An antibody Fv against a Nocardioides STAS domain-containing protein

The binder covered a highly charged surface of strands, loops and helices on a STAS domain-containing protein from Nocardioides. Its heavy chain lay over a largely acidic patch, while its light chain faced a cluster of arginines. All structures and outcomes here were computed, and none was tested experimentally.

The target sequence: MELVDNDGAIELTGRLDGRSSAEVREALYDHIERHPDEDVRVDVTHVESIDVTALNLLAAAALKVRRAGGQVVLVGCSPALRRVVAYRGWRRLFRLERAASE

The starting Fv: VH: QVQLQQSGPDVVRPGVSVKISCKGSGYTSKNVEFHWVKQSHAKSLEWIGVIYSRSGNTKYNQKFKGKAAITVDKSSSTAYLELARLTSEDSAIYYCASGTVRNPAAYWGQGTSVTVSS VL: DIVLTQSPATLSVTPGDSVSLSCRASQTIDENLHWYQQKSHESPRLLIKYADERLSGIPSRFSGSGSGTDFTLSINSVETEDFGMYFCQQSDAYPRTFGAGTKLELK

Modelled complex:
């Protein structure tokens, strides 16, 4: 699991599980503290897998960003992840965008 | 009550550049998106690109790469659009629009007319 | 690029009529569709964000619906101040794109 934080844009690669999701949550909470009321883009294009623990931690962080006046955007979600977000009722908690084409 | 004030109209010769400004006021967030939109013939809207005010990161419509350069002055909340090597095809009204993900492009400037006379 | 096709190109109506404006995306954009009004000699004005969320200050006669590829802007009981151009715009992908617009005019 690799995480790159570019001042409000977070790029993730690899597996998102219990330990690595804690790292992502900490990065998001640090962003909220540094930049309240700002949007955060989390690029998951190269994420290989996300377990339910990681999803719940992301959702809790996204709610915190939203309460602070910002919005988390998931960039590059797989079709499967898009369906999970819809099934969990998280459409307004996360906004979804396609990854930029190259 | 966010307000966007754009610079006045430009009439220029082919081959020169213009730089249009868009000054924002009334923001509560320090990281807003500034979008630039071209309107030809009062109907056709084309998205030029966006700049994120905190990071300075930009994304461009491929159509305008090499034509348009978008910058921001964070201290004055002013975005700029520079159009290079103007031709008659660049004659249009250029709008800035600002927003966030929650409130996308909710505020628009009054538009800046650019006329390229040959 | 995602193409947004608006139909019809023109709606000629009498005040009091109810109308629906269509916007169809060339691929799914979920709810990432926004509606703008542009009156003659004015800047665009955001009416509806994310398919169905009306902005504060927009009259309740305006409503939006749809998801995926098919979206509708509805105007119940058109008023004379509603005449002008209506554009849809998507924020699902870069570049952002607009529809060609629907003109709402008095007939």
């Amino acid at each position: 699991m690799e995480l790159v934080d570019n001042d409000g844009a977070i790029e993730l690669t690899g597996r998102l599980d219990g330990r690595s999701s804690a790292e992502v949550r900490e990065a998001l909470y640090d962003h909220i503290e540094r930049h309240p009321d700002e949007d955060v883009r989390v690029d998951v294009t190269h994420v290989e897998s996300i377990d339910v623990t990681a999803l719940n931690l992301l959702a809790a962080a996204a709610l915190k960003v939203r309460r602070a006046g910002g919005q988390v955007v998931l960039v590059g979600c797989s079709p499967a992840l898009r369906r999970v977000v819809a099934y969990r009722g998280w459409r307004r908690l996360f906004r979804l965008e396609r990854a930029a084409s190259e | 009550q966010v307000q966007l004030q754009q610079s006045g109209p430009d009439v220029v010769r082919p081959g020169v550049s213009v730089k249009i400004s868009c000054k924002g006021s009334g923001y509560t967030s320090k990281n807003v998106e500034f979008h630039w939109v071209k309107q030809s013939h009062a109907k056709s809207l084309e998205w030029i690109g966006v700049i994120y005010s905190r990071s300075g990161n930009t994304k461009y419509n491929q159509k305008f790469k090499g034509k348009a350069a978008i910058t921001v002055d964070k201290s004055s909340s002013t975005a700029y659009l520079e159009l290079a090597r103007l031709t008659s095809e660049d004659s249009a009204i250029y709008y800035c629009a600002s927003g966030t993900v929650r409130n996308p492009a909710a505020y628009w400037g009054q538009g800046t007319s650019v006329t390229v006379s040959s | 690029d995602i193409v947004l096709t608006q139909s019809p190109a023109t709606l000629s109506v009498t005040p009091g009529d109810s109308v629906s404006l269509s916007c169809r995306a060339s691929q799914t954009i979920d709810e990432n569709l926004h509606w703008y009004q542009q009156k003659s000699h004015e800047s665009p004005r955001l009416l509806i964000k994310y398919a169905d969320e009306r902005l504060s200050g927009i009259p309740s006669r305006f409503s939006g619906s749809g998801s995926g590829t098919d979206f509708t802007l509805s105007i119940n009981s058109v008023e004379t101040e509603d005449f002008g151009m209506y554009f849809c715009q998507q924020s699902d992908a870069y570049p952002r794109t607009f529809g060609a617009g629907t003109k709402l005019e008095l007939k």

Numbering runs sequentially along each chain rather than by an antibody scheme, and residues without a chain label belong to the target. Each variant was compared with the incumbent, the best design up to that point.

The first substitution was light-chain D to G at position 92 in CDR-L3, where aspartate formed salt bridges with target R82 and R98 and packed against the latter. The variant showed a predicted gain in affinity and became the incumbent. Glycine kept only a backbone hydrogen bond to R98, while light-chain D30 picked up contact with L96. The contacts did not readily explain the gain.

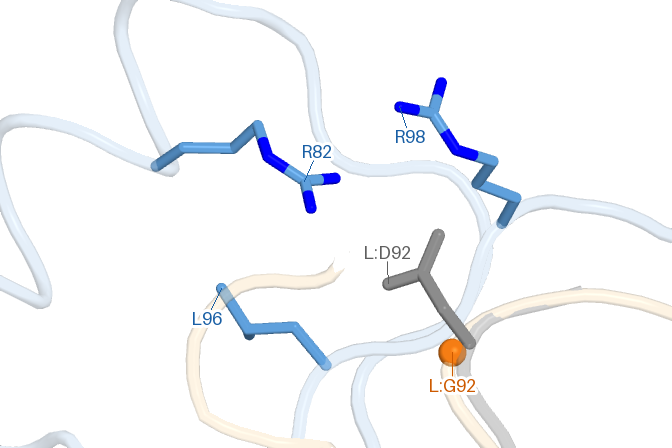
Light-chain D to G at position 92 near target R82, L96 and R98, with the old side chain gray, the new one orange and target residues blue. Each close-up shows one of several predicted models, with close polar atoms joined by dashes; only those that persist from model to model count as bonds in the text.

Next came heavy-chain N to K at position 57 with R to G at position 102. The asparagine, in CDR-H2, had no consistent contact; the arginine, in CDR-H3, hydrogen-bonded to the backbone of target R66 despite their like charges. Under these substitutions, predicted binding was far worse. The complex could not be modelled reliably, and the two effects could not be separated.

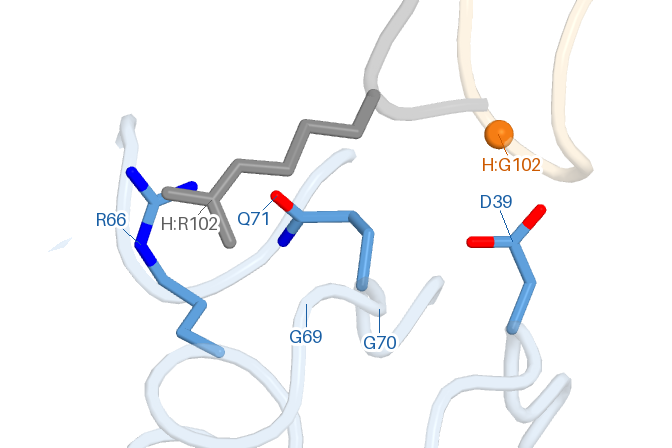
Heavy-chain R to G at position 102 near target D39, R66 and Q71, with the variant laid onto the earlier pose.

Light-chain R to Y at position 96 replaced a CDR-L3 arginine that paired with target E97 and lay close to R41. With tyrosine there, predicted binding went down sharply. The ring only grazed those residues, and heavy-chain R54 lost contacts with D7 and E38. The salt bridge to E97 was probably worth more than relief from the neighboring positive charge.

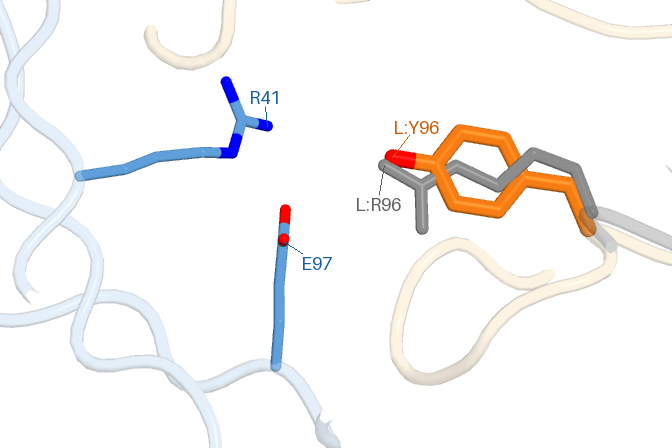
Light-chain R to Y at position 96, with target R41 and E97.

Light-chain D to W at position 30 altered a CDR-L1 aspartate that paired with target R82 and touched L96. Following this substitution, the complex showed essentially unchanged predicted binding, and the incumbent stayed. Tryptophan lay against R82, L96, E97 and R98, and light-chain Q27 reached R98. Broader packing may simply have offset the lost salt bridge.

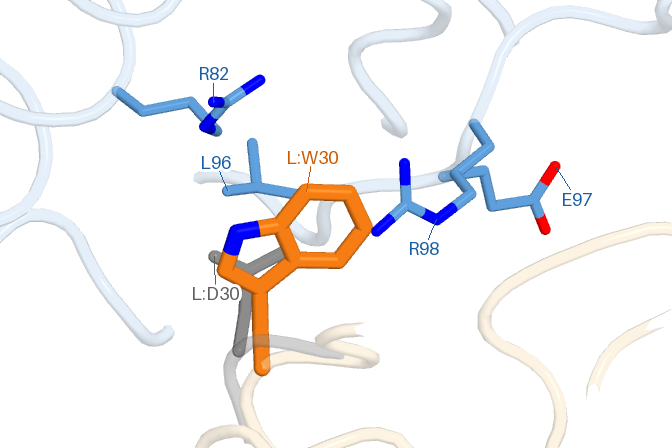
Light-chain D to W at position 30, with target R82, L96, E97 and R98.

Heavy-chain R to Y at position 102 returned to the arginine that hydrogen-bonded to the backbone of target R66. This variant appeared in the prediction to bind less tightly. Tyrosine merely brushed D39, G69 and Q71, and light-chain E53 lost its packing against R92. A long, flexible donor probably reached that backbone more easily than a rigid ring.

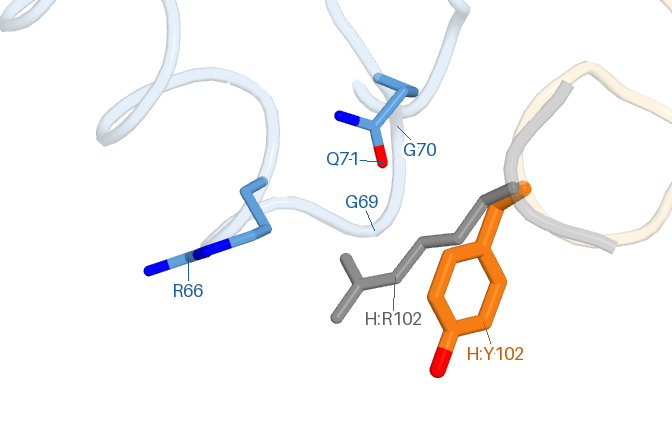
Heavy-chain R to Y at position 102, with target R66, G69, G70 and Q71.

Light-chain R to F at position 96 put another ring in place of the partner of target E97. The prediction was a large loss in affinity. Phenylalanine found no lasting contact, and heavy-chain R54 lost packing against E38, although heavy-chain R102 gained a hydrogen bond to the G70 backbone. As with tyrosine, the missing positive charge was the likely cause.

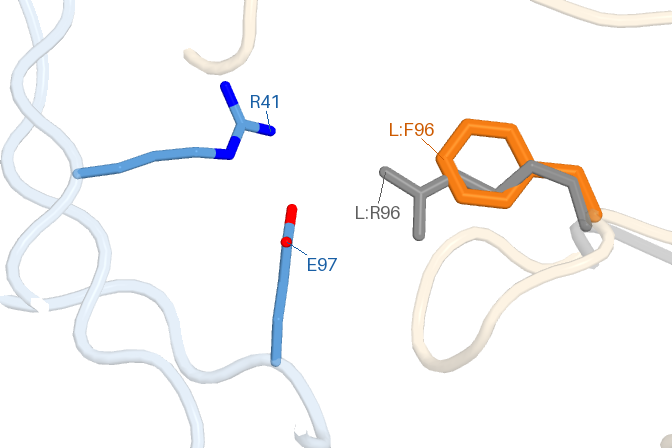
Light-chain R to F at position 96, with target R41 and E97.

Heavy-chain V to I at position 101 came with light-chain A to D at position 93. The CDR-H3 valine packed against target D39, Q71, V73 and R95, with a backbone hydrogen bond to D39; the CDR-L3 alanine rested on R98. Under this pair, modelled binding was much worse. Isoleucine kept the valine's contacts and added R41, and aspartate formed a salt bridge with R98, but light-chain D30 and E53 lost packing against L96 and R92, respectively. Crowding was possible, though neither substitution could be singled out.

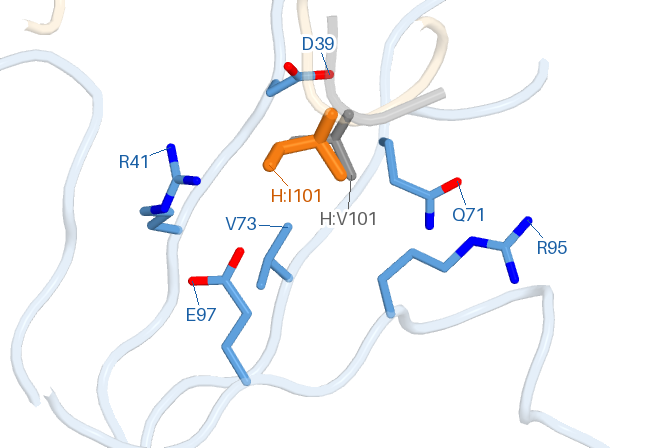
Heavy-chain V to I at position 101, with target D39, R41, Q71, V73 and R95.

Light-chain Y to G at position 50 removed a CDR-L2 ring that lay against target R95. Once this was applied, predicted binding fell steeply. Glycine made no stable contact, and light-chain E53 let go of R92. Aromatic rings pack well against arginine, and that support probably mattered here.

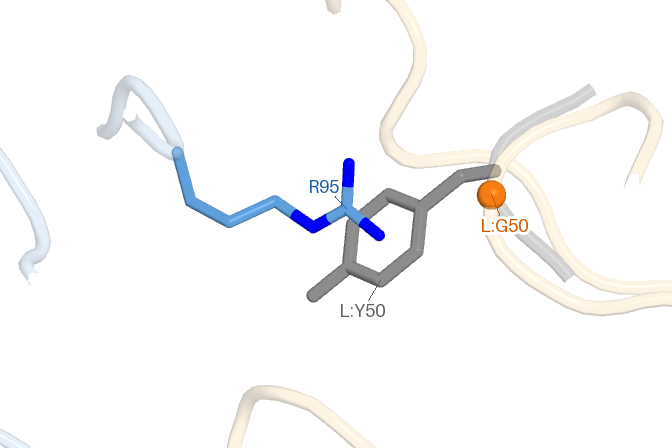
Light-chain Y to G at position 50, with target R95.

Heavy-chain R to W at position 54 was combined with light-chain E to P at position 31. The CDR-H2 arginine paired with target D7 and E38 and packed against H35; the CDR-L1 glutamate touched R91. Following these substitutions, the complex showed severely impaired predicted binding. No dependable pose emerged. Lost charge pairing or proline's constraint on the loop could each have contributed.

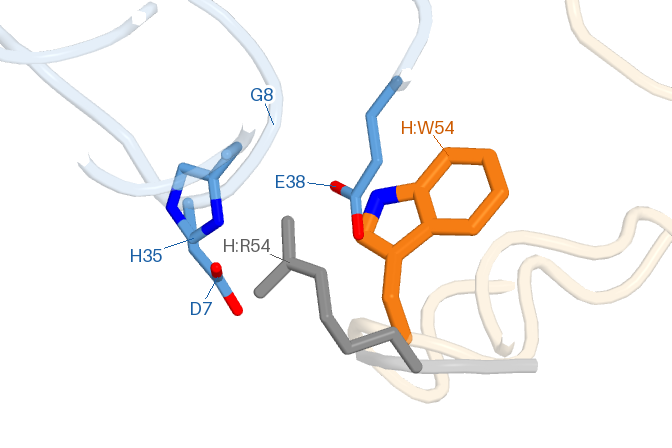
Heavy-chain R to W at position 54 near target D7, H35 and E38, with the variant laid onto the earlier pose.

Light-chain E to D at position 53 shortened a CDR-L2 side chain that formed salt bridges with target R92 and R95. With aspartate, the binder was predicted to bind about as tightly, and the incumbent remained. The shorter acid held neither arginine, suggesting that those bridges contributed little in this background.

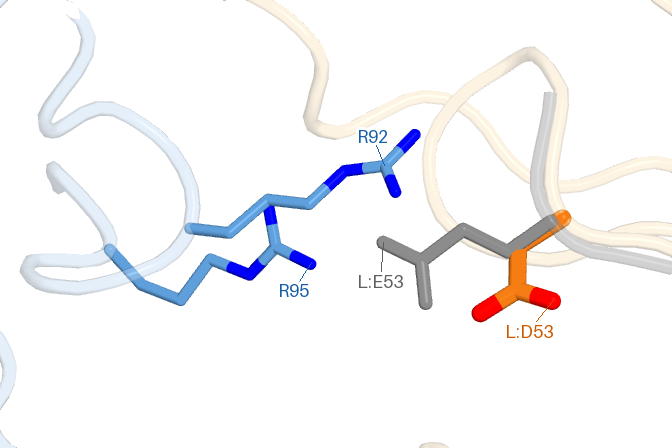
Light-chain E to D at position 53, with target R92 and R95.

Heavy-chain E to D at position 33 made the same change in CDR-H1, where glutamate paired with target R41 while lying near D39. This variant gave a computed loss in affinity. Aspartate lost R41 but stayed near D39, and heavy-chain R54 lost its bridge to D7. Shortening apparently kept the repulsion and gave up the attraction.

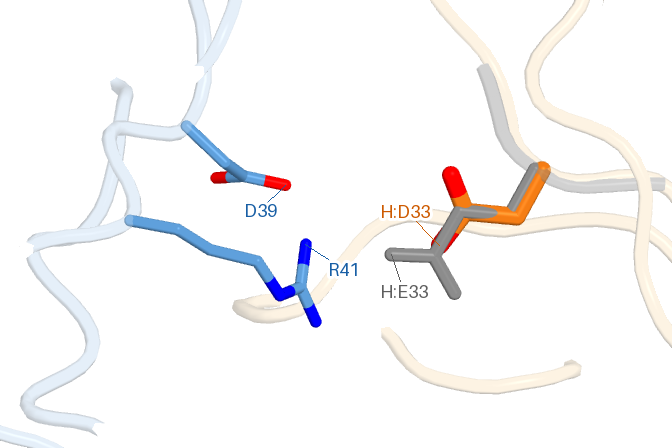
Heavy-chain E to D at position 33, with target D39 and R41.

Light-chain Y to H at position 50 offered target R95 a smaller ring to pack against. Under this substitution, predicted binding was essentially unaffected, and the incumbent stood. Histidine kept the contact; light-chain E31 and E53 lost R91 and R92, respectively, while heavy-chain S55 reached D7 and light-chain Q27 reached R98. Since glycine had also cost the R92 contacts, its penalty more likely came from leaving R95 uncovered.

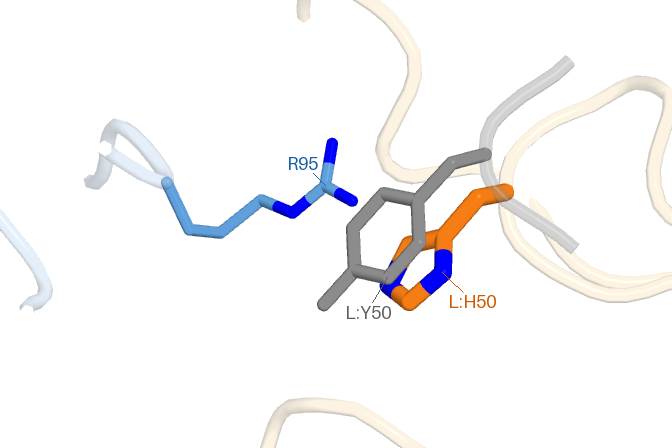
Light-chain Y to H at position 50, with target R95.

Light-chain D to Y at position 30 and E to Y at position 31 replaced the acids contacting target R82 and L96, and R91, respectively. With both applied, predicted binding went up, and this variant became the incumbent. Light-chain Y30 packed against R82, L96, E97 and R98, and light-chain Y31 against R91. Hydrogen bonds appeared from light-chain Q27 to R98 and, through backbone, between light-chain Y50 and R91. The rings plausibly suited the arginines' long stems and flat ends, but neither tyrosine was tested alone, and similar packing by tryptophan at position 30 had brought no gain.

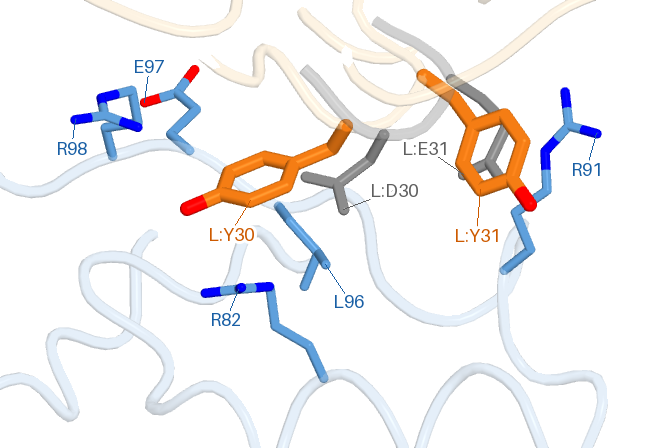
Light-chain D to Y at position 30 and E to Y at position 31, with target R82, R91, L96, E97 and R98.

Heavy-chain K to W at position 30 was paired with light-chain Y to G at position 50. The CDR-H1 lysine only skimmed target D37 and E38, while the tyrosine engaged R91 and R95. Following these changes, the complex showed greatly impaired predicted binding. Its pose was too uncertain to interpret. The glycine had been damaging alone, so the tryptophan's effect remained unknown.

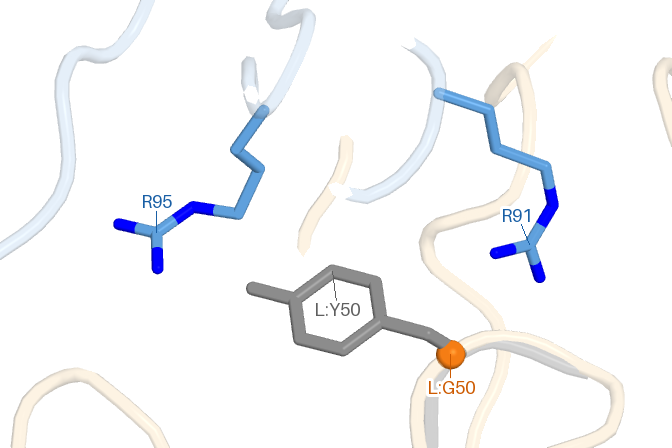
Light-chain Y to G at position 50, with target R91 and R95.

Heavy-chain R to M at position 54 came with light-chain E to V at position 53. The arginine engaged target D7, H35 and E38, and the glutamate now bridged to R91, R92 and R95. With both neutralized, the binder was predicted to bind far less tightly. Methionine retained only packing against E38 and valine had no regular partner, although heavy-chain N31 gained hydrogen bonds to D39 and the D37 backbone. Given the earlier tolerance at light-chain position 53, losing the arginine was the likelier cause, though this was not isolated.

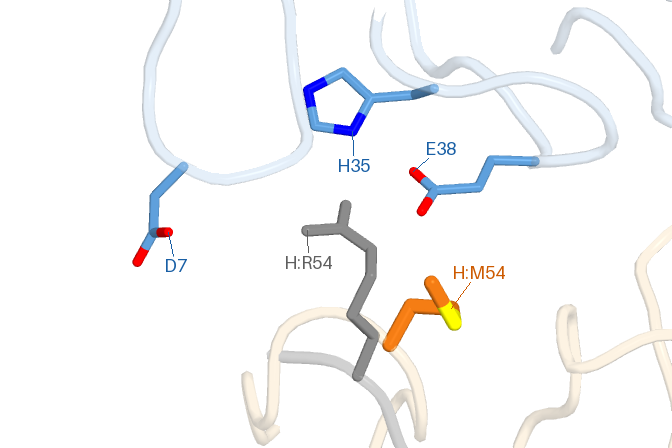
Heavy-chain R to M at position 54, with target D7, H35 and E38.

Light-chain G to D at position 92 restored the original residue where glycine made only a backbone hydrogen bond to target R98. The variant showed a predicted gain in affinity and became the incumbent. Aspartate recovered its bridges to R82 and R98, and heavy-chain E33 regained R41. Light-chain Y30 exchanged E97 and R98 for A86, and light-chain Q27 lost its packing against R98. The preference at position 92 had thus reversed, perhaps because the aspartate no longer shared R82 with another acid at light-chain position 30.

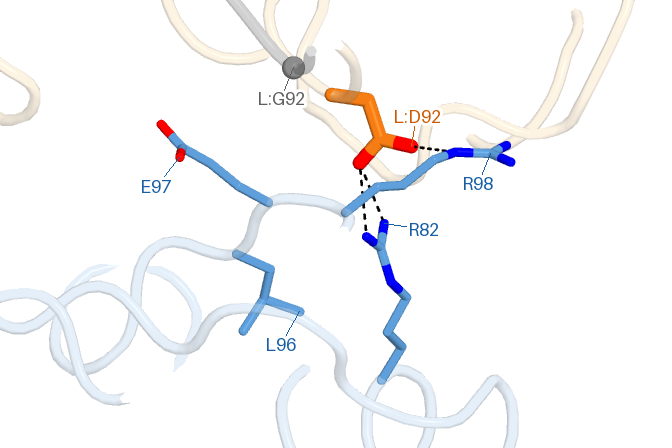
Light-chain G to D at position 92, with target R82, L96, E97 and R98.

Light-chain Y to W at position 31 enlarged the ring resting on target R91. Under this substitution, predicted binding was far worse. Tryptophan spread across V85, A86, R91 and L96, while light-chain Y30 lost A86 and L96. The larger ring seemed to take over space its neighbor had used.

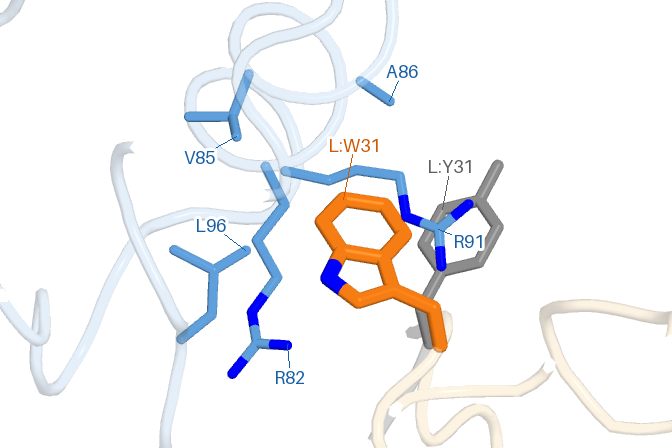
Light-chain Y to W at position 31, with target V85, A86, R91 and L96.

Light-chain I to V at position 29, in CDR-L1, was combined with S to E at position 91, in CDR-L3. The old residues made only glancing contact with target R82 and E97, respectively. With these applied, predicted binding dropped sharply. The Fv adopted a different pose, with valine making no persistent contact and glutamate pairing with R67. Repulsion from E97 may have disfavored the original pose, but a contribution from valine could not be excluded.

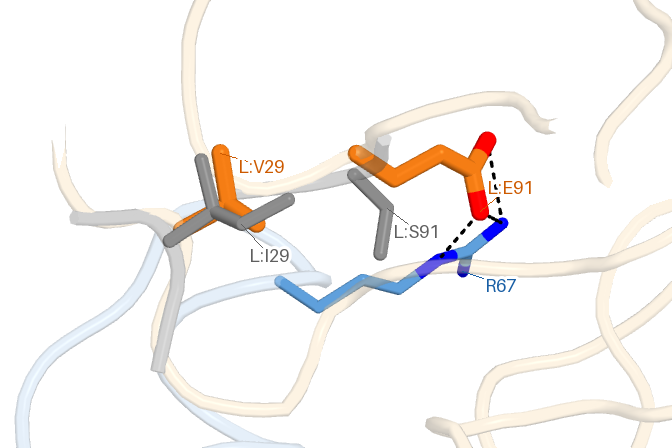
Light-chain S to E at position 91 and I to V at position 29, with target R67 and the old binder laid onto the new pose.

The best design overall was the variant that restored light-chain D92. It differed from the start only by light-chain Y30 and Y31, yet was predicted to bind far better, with a confidently modelled interface.

Its sequence: VH: QVQLQQSGPDVVRPGVSVKISCKGSGYTSKNVEFHWVKQSHAKSLEWIGVIYSRSGNTKYNQKFKGKAAITVDKSSSTAYLELARLTSEDSAIYYCASGTVRNPAAYWGQGTSVTVSS VL: DIVLTQSPATLSVTPGDSVSLSCRASQTIYYNLHWYQQKSHESPRLLIKYADERLSGIPSRFSGSGSGTDFTLSINSVETEDFGMYFCQQSDAYPRTFGAGTKLELK

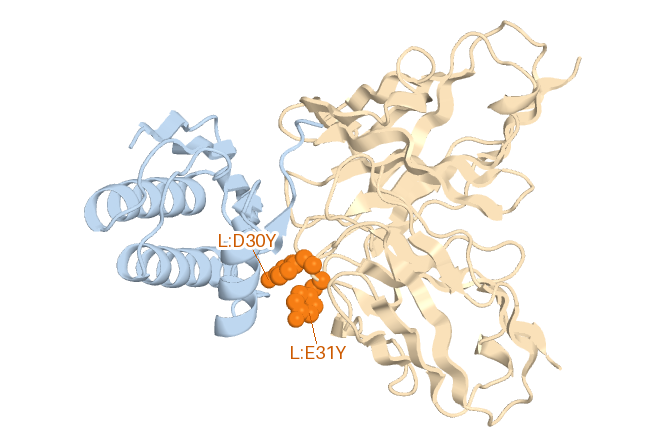
The whole final complex, with the target pale blue, the binder pale orange and side chains that differ from the start as orange spheres.

On the target's arginine cluster, the predictions favored rings supported by a well-placed acid: light-chain Y30 against R82, A86 and L96, light-chain Y31 against R91, tyrosine or histidine at light-chain position 50 against R95, and, once the CDR-L1 tyrosines were present, light-chain D92 bridging R82 and R98. Elsewhere they favored long charged side chains: light-chain R96 for E97, heavy-chain E33 for R41, heavy-chain R102 for the R66 backbone and, on less direct evidence, heavy-chain R54 for D7 and E38. Heavy-chain V101 packed on the strands and was best left alone on the limited evidence available, whereas light-chain position 53 tolerated a shorter acid.

The predictions argued against aromatics at light-chain position 96 or heavy-chain position 102, a shorter acid at heavy-chain position 33, glycine at light-chain position 50 and tryptophan at light-chain position 31. More tentatively, they disfavored adjacent acids around target R82 and a new acid beside target E97. Extra contacts alone were a poor guide to predicted affinity, especially when a neighbor lost its own.